Interviewer: A glutamate on a helix of the target, a Smr domain-containing protein from the grass family, sits where the loops of our nanobody converge.

The target sequence, possibly a single domain, is: SQFQMPELQGLIQEQNPAIDLCGLHASEAMHVLNNELNNRRKIARSTGRRLQAIIISNPRTPARLTAAIEQYLLEHGLQYTQAQPGLFRVLLQ

The starting nanobody is: DVQLVESGGGVVQPGGSLRLSCVASGYTGSILIMGWYRQAPGKEREKVAHILSSGDISYADSAKGRFTISRDESKNTVYLQMNSLRPEDTAAYYCRAVISGAGRPYWGQGTLVTVSS

Modelled complex:
């Protein structure tokens, strides 16, 4: 389903900032993504809460980075939607 | 507030050496990446080197064999040892840090390195 901008604003809070990969080349981006998602998965598990993470990359990002992000999410069994190029909404439980 | 403070810039003759330092403070969370970028007059800012929290290091081609990035045990300070300096290394050098939970990279204000004969 499509992800609307008002719902994005509600998910991006000071306690749940977006994972911003803009300006990072591929190895940096994947390093950051792995660390941020692991930390947030630990929080979700320790609190019993269902959390959502927003991943932002440059909308003109090469297809290789987008594919690497999707492959990572699939390999870790994470449900996600891509509301628009360069924007992922990931469910953490 | 997160601050990155660079030091160690200056004027040096070709063939000389300088050691840059960058101290991060005021952050919460873990530093995931620290690195050095530079911008020469009339050019775009370019990567010089980075060190990931894993310990993995990467250098730009122009820096390989001459520059060494390292960090202290507390991991809040990164260094750039610059040897065999050339006039083309003249630039403003900027520290950059990526910190968990912060979203976007942080930048220092820069330290000027001038290599002149």
């Amino acid at each position: 389903s499509q992800f609307q901008m008002p719902e994005l604003q509600g998910l991006i809070q000071e306690q749940n900032p977006a994972i911003d990969l803009c300006g990072l080349h591929a190895s940096e981006a994947m390093h950051v993504l792995n660390n941020e998602l692991n930390n947030r998965r630990k929080i979700a598990r320790s609190t019993g809460r269902r959390l959502q993470a927003i991943i932002i990359s440059n909308p003109r990002t090469p297809a290789r980075l987008t594919a690497a992000i999707e492959q990572y999410l699939l390999e870790h069994g994470l449900q996600y939607t891509q509301a628009q190029p360069g924007l992922f909404r990931v469910l953490l439980q | 507030d997160v601050q990155l403070v660079e030091s160690g810039g200056g004027v040096v003759q070709p063939g000389g050496s300088l050691r840059l330092s960058c101290v991060a403070s005021g952050y919460t969370g873990s530093i995931l990446i620290m690195g050095w970028y530079r911008q020469a007059p009339g050019k775009e800012r370019e990567k010089v080197a980075h060190i990931l929290s894993s310990g993995d290091i990467s250098y730009a081609d122009s820096a390989k064999g001459r520059f060494t990035i390292s960090r202290d045990e507390s991991k809040n300070t990164v260094y750039l040892q610059m040897n065999s300096l050339r006039p083309e290394d003249t630039a403003a050098y900027y520290c950059r840090a990526v910190i968990s939970g912060a979203g976007r990279p942080y930048w220092g204000q820069g330290t000027l390195v001038t290599v002149s004969s």

How do they meet?

Designer: Every structure and binding outcome here is computed, and none rests on an experiment. Numbering each chain sequentially, without an antibody scheme, that glutamate is E28. The binder's I33 in CDR1 rests against it, H50 in CDR2 hydrogen-bonds to it, and R96 in CDR3 forms a salt bridge with it. Binder L52, S53 and the backbone of L32 meet target H31. L32 also lies against target V32 and N35, while the binder's G101 backbone bonds to target E36.

Interviewer: What does the mutation S100A do in CDR3?

Designer: Predicted binding is about the same, so the start remains the incumbent, our best design so far. The serine only grazes target E36 and N39, which may leave little to lose. The alanine cannot be placed reliably.

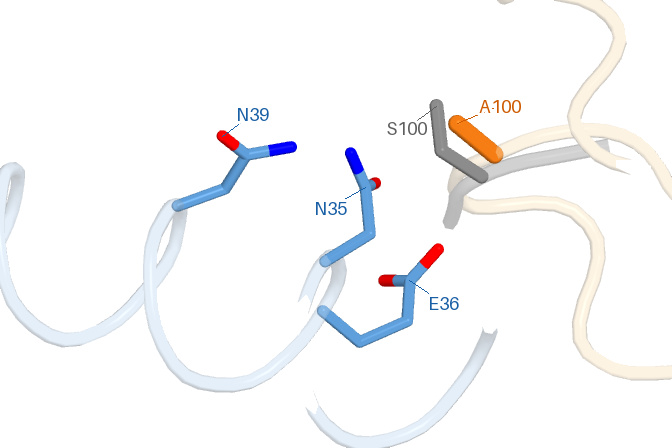
S100A near target N35, E36 and N39, with the old side chain gray, the new one orange and target residues blue. Each close-up shows one of several predicted models, with close polar atoms joined by dashes; the text goes by what most predictions agree on, which may be fewer bonds.

Interviewer: And L52Q with S53D, in CDR2?

Designer: This candidate is predicted to bind far more tightly and becomes the incumbent. Position 52 still leans on target H31 and position 53 still hydrogen-bonds to it. Aspartate may be a better partner for histidine, though neither mutation is tested alone. Elsewhere, binder I33 gains contact with target L24 and V32, and binder Y37 bonds to the target's G23 backbone. The binder gives up R96's salt bridge and L32's backbone bond.

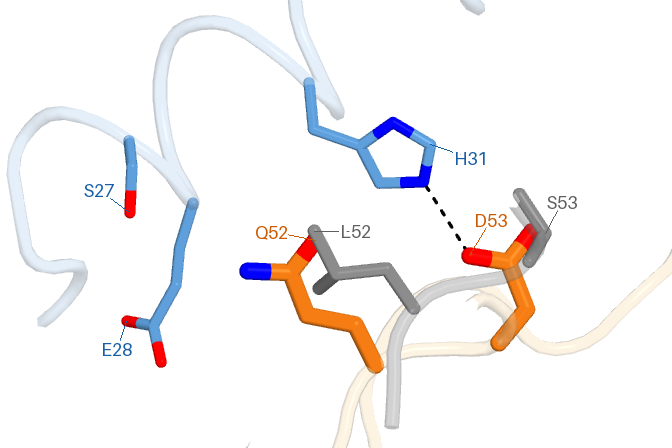
L52Q and S53D beside target S27, E28 and H31.

Interviewer: How about A102S and P105R in CDR3?

Designer: The pair is predicted to bind more weakly and is dropped. Position 102 stays on the fringe, near target P17. Arginine keeps proline's contact with target D20 and adds a salt bridge, so the contacts don't explain the loss.

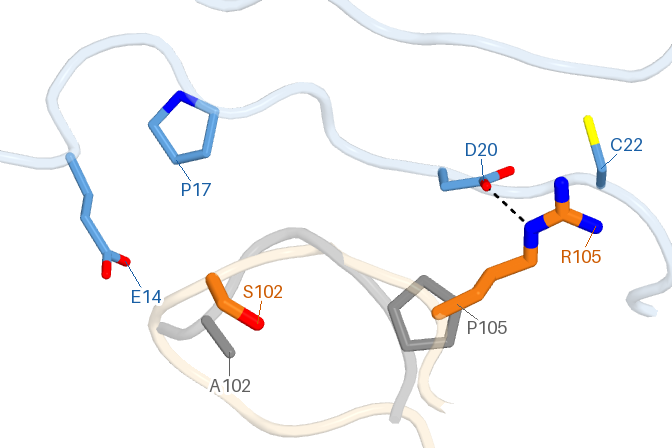
P105R and A102S with target P17, D20 and C22.

Interviewer: What happens with S58L in CDR2, plus R96P and I99F in CDR3?

Designer: Predicted binding is much weaker, and the incumbent stays. S58 hydrogen-bonds to target E28 and R96 to the backbone of target C22, while I99 has no lasting partner. Leucine and proline side chains cannot make those bonds, a plausible cause, but the candidate's placement is too uncertain to tell.

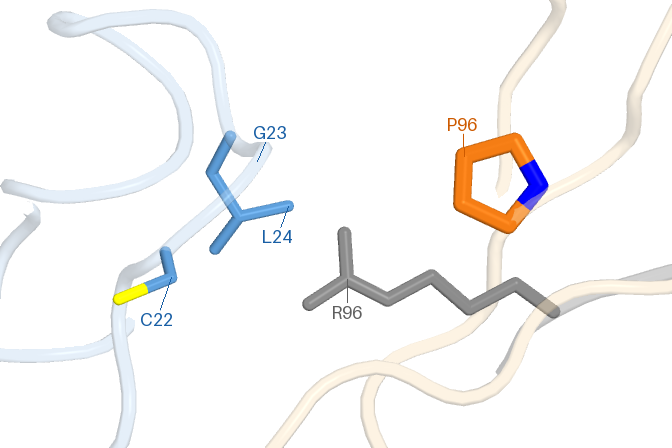
R96P beside target C22, G23 and L24.

Interviewer: Suppose CDR1 takes L32F and CDR2 takes Q52Y?

Designer: That candidate is predicted to bind far more weakly and is set aside. In the incumbent, L32 fits against target V32 and N35, and Q52 against target H31. Aromatic rings might crowd this helix face, although there is no dependable model of where they sit.

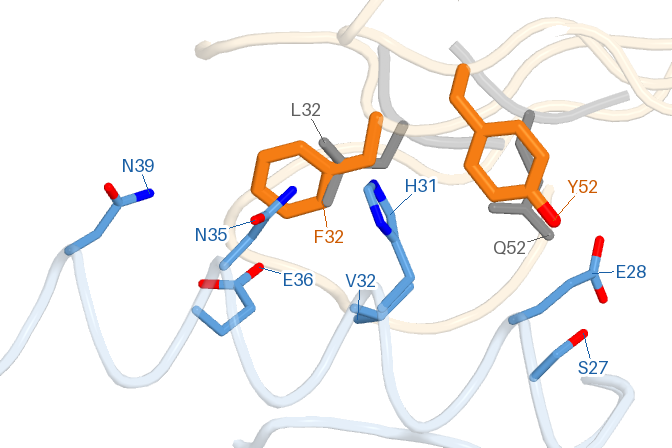
L32F and Q52Y with target E28, H31, V32 and N35.

Interviewer: What about the reversion D53S together with P105R?

Designer: Much weaker binding is predicted, so neither is kept. Serine still bonds to target H31. Arginine adds a salt bridge to target D20, bonds to the D20 and C22 backbone, and touches L24. The binder regains its original L32 and R96 bonds and links G101 to target R40, but loses contacts from I33, Y37 and K47 to target L24, G23 and H25. Since P105R costs less alongside A102S, I suspect that losing D53 matters.

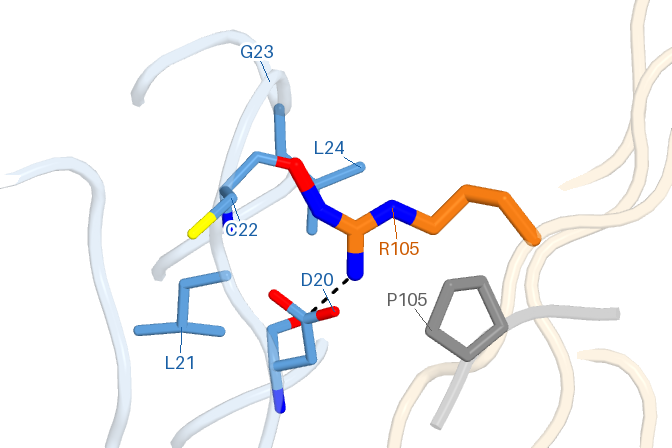
P105R with target D20, C22 and L24.

Interviewer: How does V98W fare in CDR3?

Designer: It is predicted to bind more tightly and takes over as incumbent. Valine reaches only target V32. Tryptophan spans V32 and L24 and hydrogen-bonds to the target's D20 backbone. Its large ring probably fills hydrophobic space between the target's helix and loop, outweighing a lost bond from binder S100 to target E36.

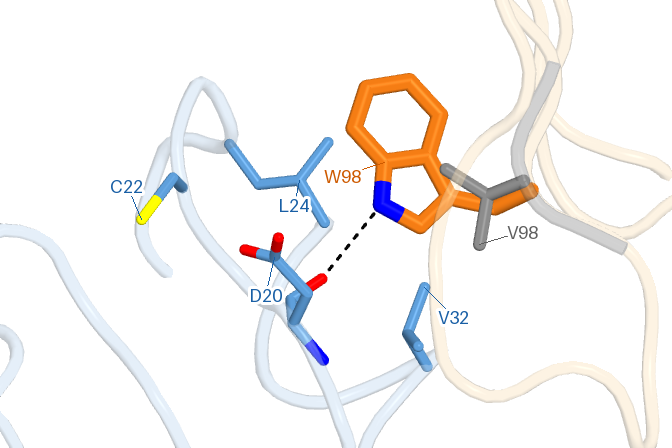
V98W among target D20, C22, L24 and V32.

Interviewer: And L32R, D53S and S100R, one in each CDR?

Designer: The prediction is far weaker binding, so the incumbent holds. The mutations disturb L32's fit against target V32 and N35, D53's bond to target H31, and the bonds S100 now makes to target N35 and N39. No trustworthy arrangement emerges for the candidate. A charge beside the target's valine could be costly, but the effects cannot be separated.

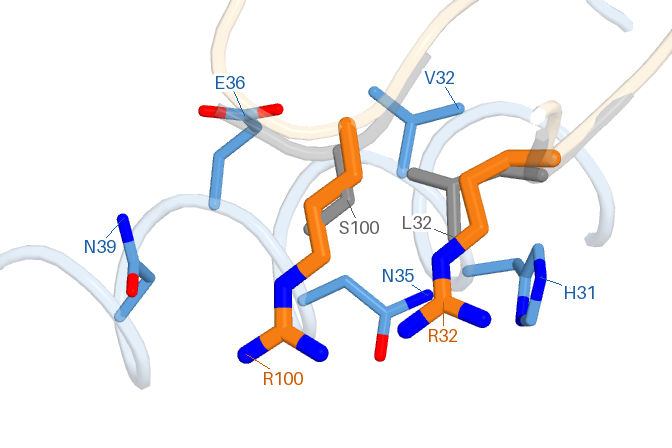
L32R and S100R near target V32, N35 and N39.

Interviewer: What do S100N and A102G do in CDR3?

Designer: They leave predicted binding essentially level and are not adopted. Asparagine trades serine's bonds to target N35 and N39 for contact with N35 and a bond to the E36 backbone, perhaps an even exchange. Glycine, like alanine, only skims target P17, A18 and E36. Binder Y37 loses its bond to target G23.

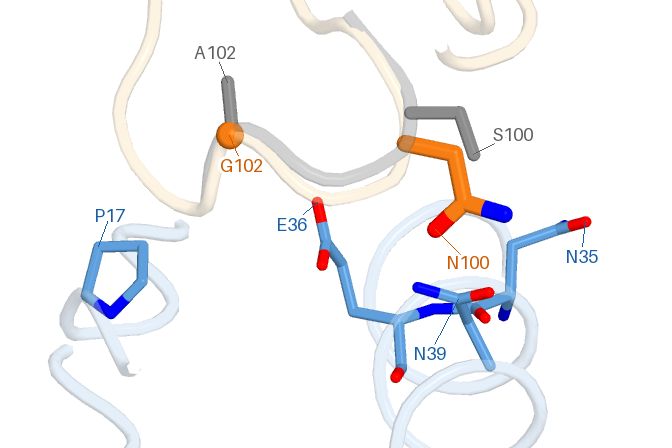
S100N and A102G with target P17, N35, E36 and N39.

Interviewer: Where does L32M with G101Y lead?

Designer: To a candidate predicted to bind more weakly, which is discarded. Methionine keeps leucine's contacts and also reaches target E36. Tyrosine preserves glycine's backbone bond to E36 and settles against target N39. However, binder S100 loses its bonds to target N35 and N39, so the added bulk may displace a neighbour.

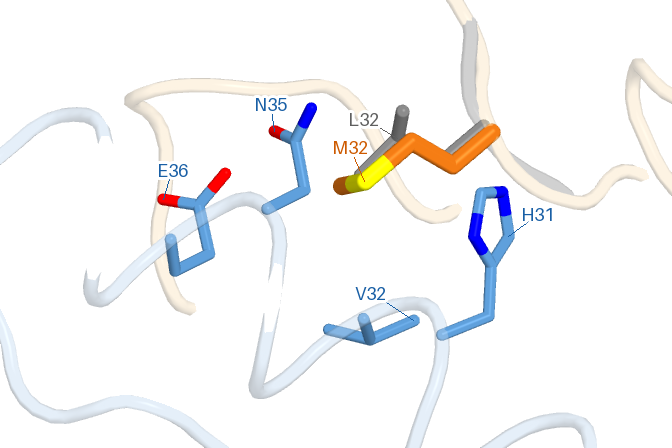
L32M beside target H31, V32, N35 and E36.

Interviewer: What of Q52L, R96Q and A102G?

Designer: Predicted binding falls sharply, and the incumbent is unchanged. Q52 now rests on target E28, whereas leucine turns to target H31. The shorter Q96 loses arginine's bond to the target's C22 backbone, and position 102 remains peripheral. Binder W98 gains contact with target D20 and L21 but loses its D20 backbone bond. Those lost bonds may loosen the hold on the target's loop.

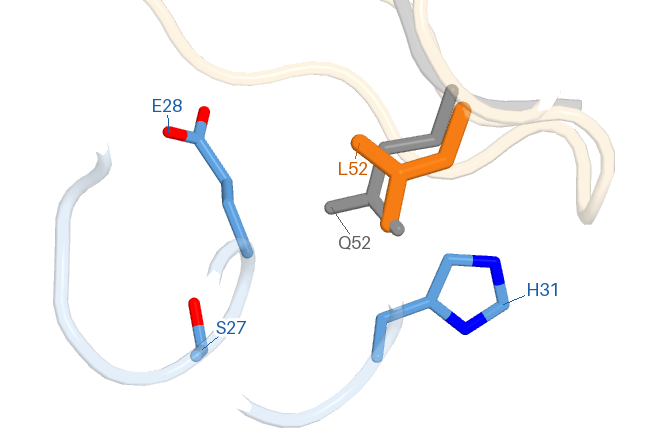
Q52L near target S27, E28 and H31.

Interviewer: And S100N alone?

Designer: It is predicted to bind about as tightly as the incumbent, which stays. Asparagine lies against target N35 without serine's hydrogen bonds, while the binder's A102 backbone picks up a bond to target E36, possibly compensating.

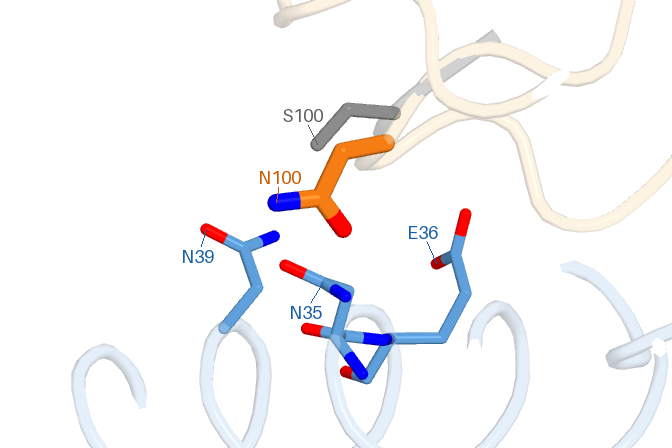
S100N with target N35, E36 and N39.

Interviewer: How do L32I, I99R and S100G work out?

Designer: This candidate is predicted to bind much more weakly and goes no further. Isoleucine retains contact with target V32 and N35, and position 99 merely brushes target E36 either way. Glycine forfeits serine's bonds and may make CDR3 floppier, but S100N sheds those bonds at no evident cost, so the contacts give an incomplete explanation.

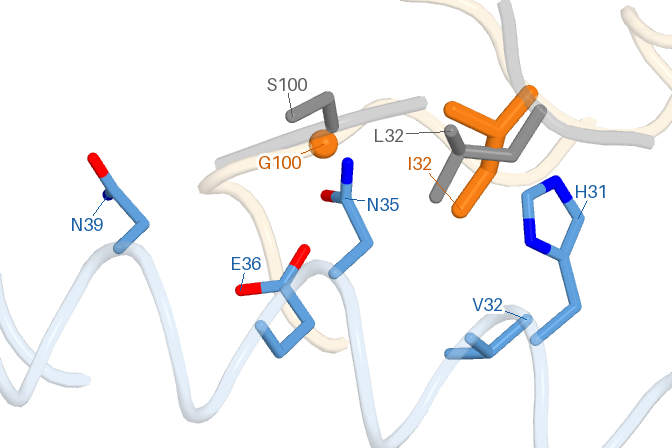
L32I and S100G near target V32, N35, E36 and N39.

Interviewer: What if L32I is paired with Q52N?

Designer: Again far weaker binding is predicted, and neither is retained. Isoleucine touches target H31 as well as V32 and N35. Asparagine loses glutamine's contact with target E28 and hardly reaches H31. Either the shorter reach at 52 or the different branching at 32 could be responsible.

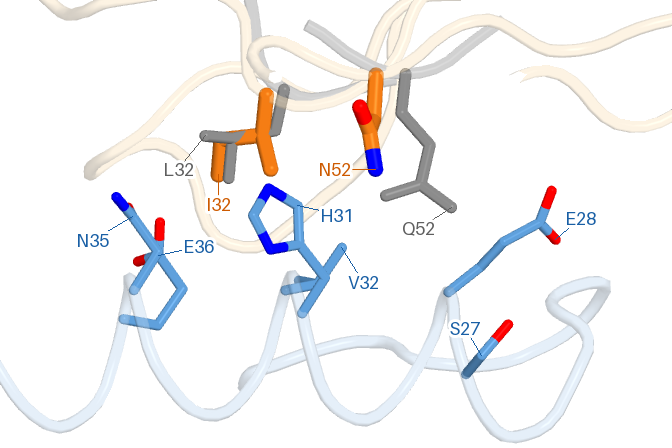
L32I and Q52N with target E28, H31, V32 and N35.

Interviewer: Consider H50N in CDR2, with S100Y and G103K in CDR3.

Designer: The incumbent stands, as this is predicted to bind far more weakly. N50 preserves histidine's contacts with target E28. Tyrosine lies along target N35, E36 and N39, keeping only serine's N39 bond. Lysine touches target P17, but glycine's backbone bonds to target D20 and E36 disappear, which may be the main cost. New contacts from binder Y37 to target G23 and binder E44 to target R60 do not make up the difference.

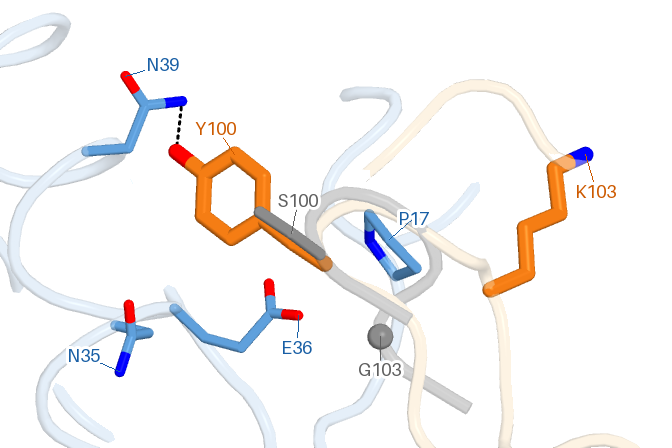
G103K and S100Y near target P17, N35, E36 and N39, with the old binder laid onto the new pose.

Interviewer: What comes of W98V with I99A?

Designer: It is predicted to bind more weakly, so tryptophan stays. Valine keeps target V32 but loses L24 and the D20 backbone bond, while position 99 remains marginal near target E36. That fits the earlier gain from V98W alone.

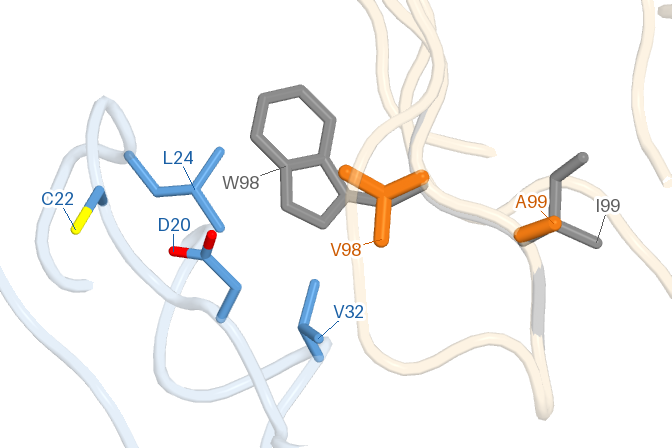
W98V and I99A with target D20, C22, L24 and V32.

Interviewer: And S100N and A102G combined with P105M?

Designer: This candidate is predicted to bind more tightly and becomes the incumbent. N100 swaps serine's bonds for contact with target N35 and a bond to the E36 backbone. Position 102, previously peripheral, bonds through its backbone to E36. Methionine rests on target L24, whereas proline touched D20. Binder W98 exchanges its D20 backbone bond for one to target E36 and adds contact with I19 and D20, while binder I33 and Y37 release target L24 and G23. S100N with A102G was neutral, so P105M appears to make the difference in this combination, perhaps through a better hydrophobic match.

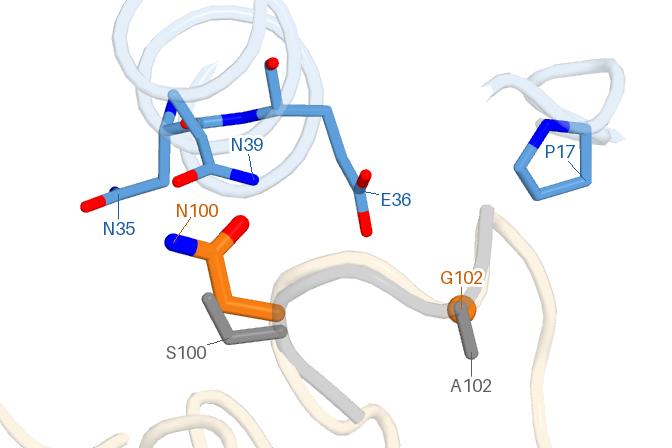
S100N and A102G beside target P17, N35, E36 and N39.

Interviewer: Which design is best overall?

Designer: That one, carrying L52Q, S53D, V98W, S100N, A102G and P105M. It is predicted to bind far more tightly than the start, with a confidently modelled interface.

Its sequence is: DVQLVESGGGVVQPGGSLRLSCVASGYTGSILIMGWYRQAPGKEREKVAHIQDSGDISYADSAKGRFTISRDESKNTVYLQMNSLRPEDTAAYYCRAWINGGGRMYWGQGTLVTVSS

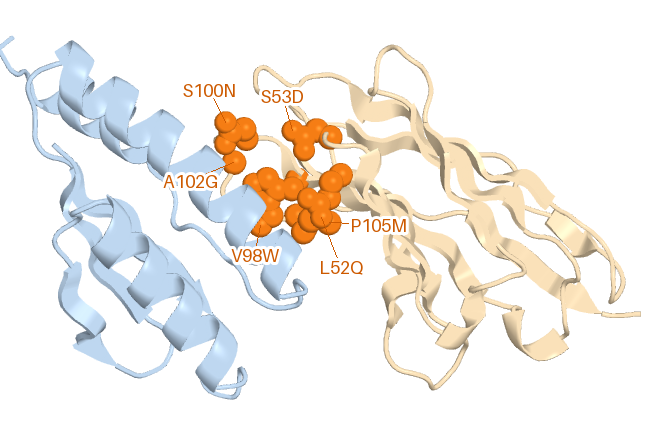
The whole final complex, with the target pale blue, the binder pale orange and side chains that differ from the start as orange spheres.

Interviewer: So what does this target want from a binder?

Designer: The predictions favor hydrophobic cover for target L24 and V32, supplied by binder L32, I33, W98 and M105. Tryptophan at 98 has the clearest support. Around that patch they favor polar partners: binder H50 and framework K47 for target E28, and D53 for target H31, introduced alongside Q52. The binder's glycines at 101 to 103 offer their backbones to target E36, with G103 also pairing with the target's D20 backbone. Binder position 100 accepts serine or asparagine.

The predictions disfavor candidates that replace the binder's L32, Q52, D53 or R96, put bulky residues at 101 or 103, or place arginine at 105. Those warnings all come from combined mutations, so individual blame is uncertain. An added salt bridge or a larger side chain is no guarantee of tighter predicted binding, especially when neighbouring hydrogen bonds are lost.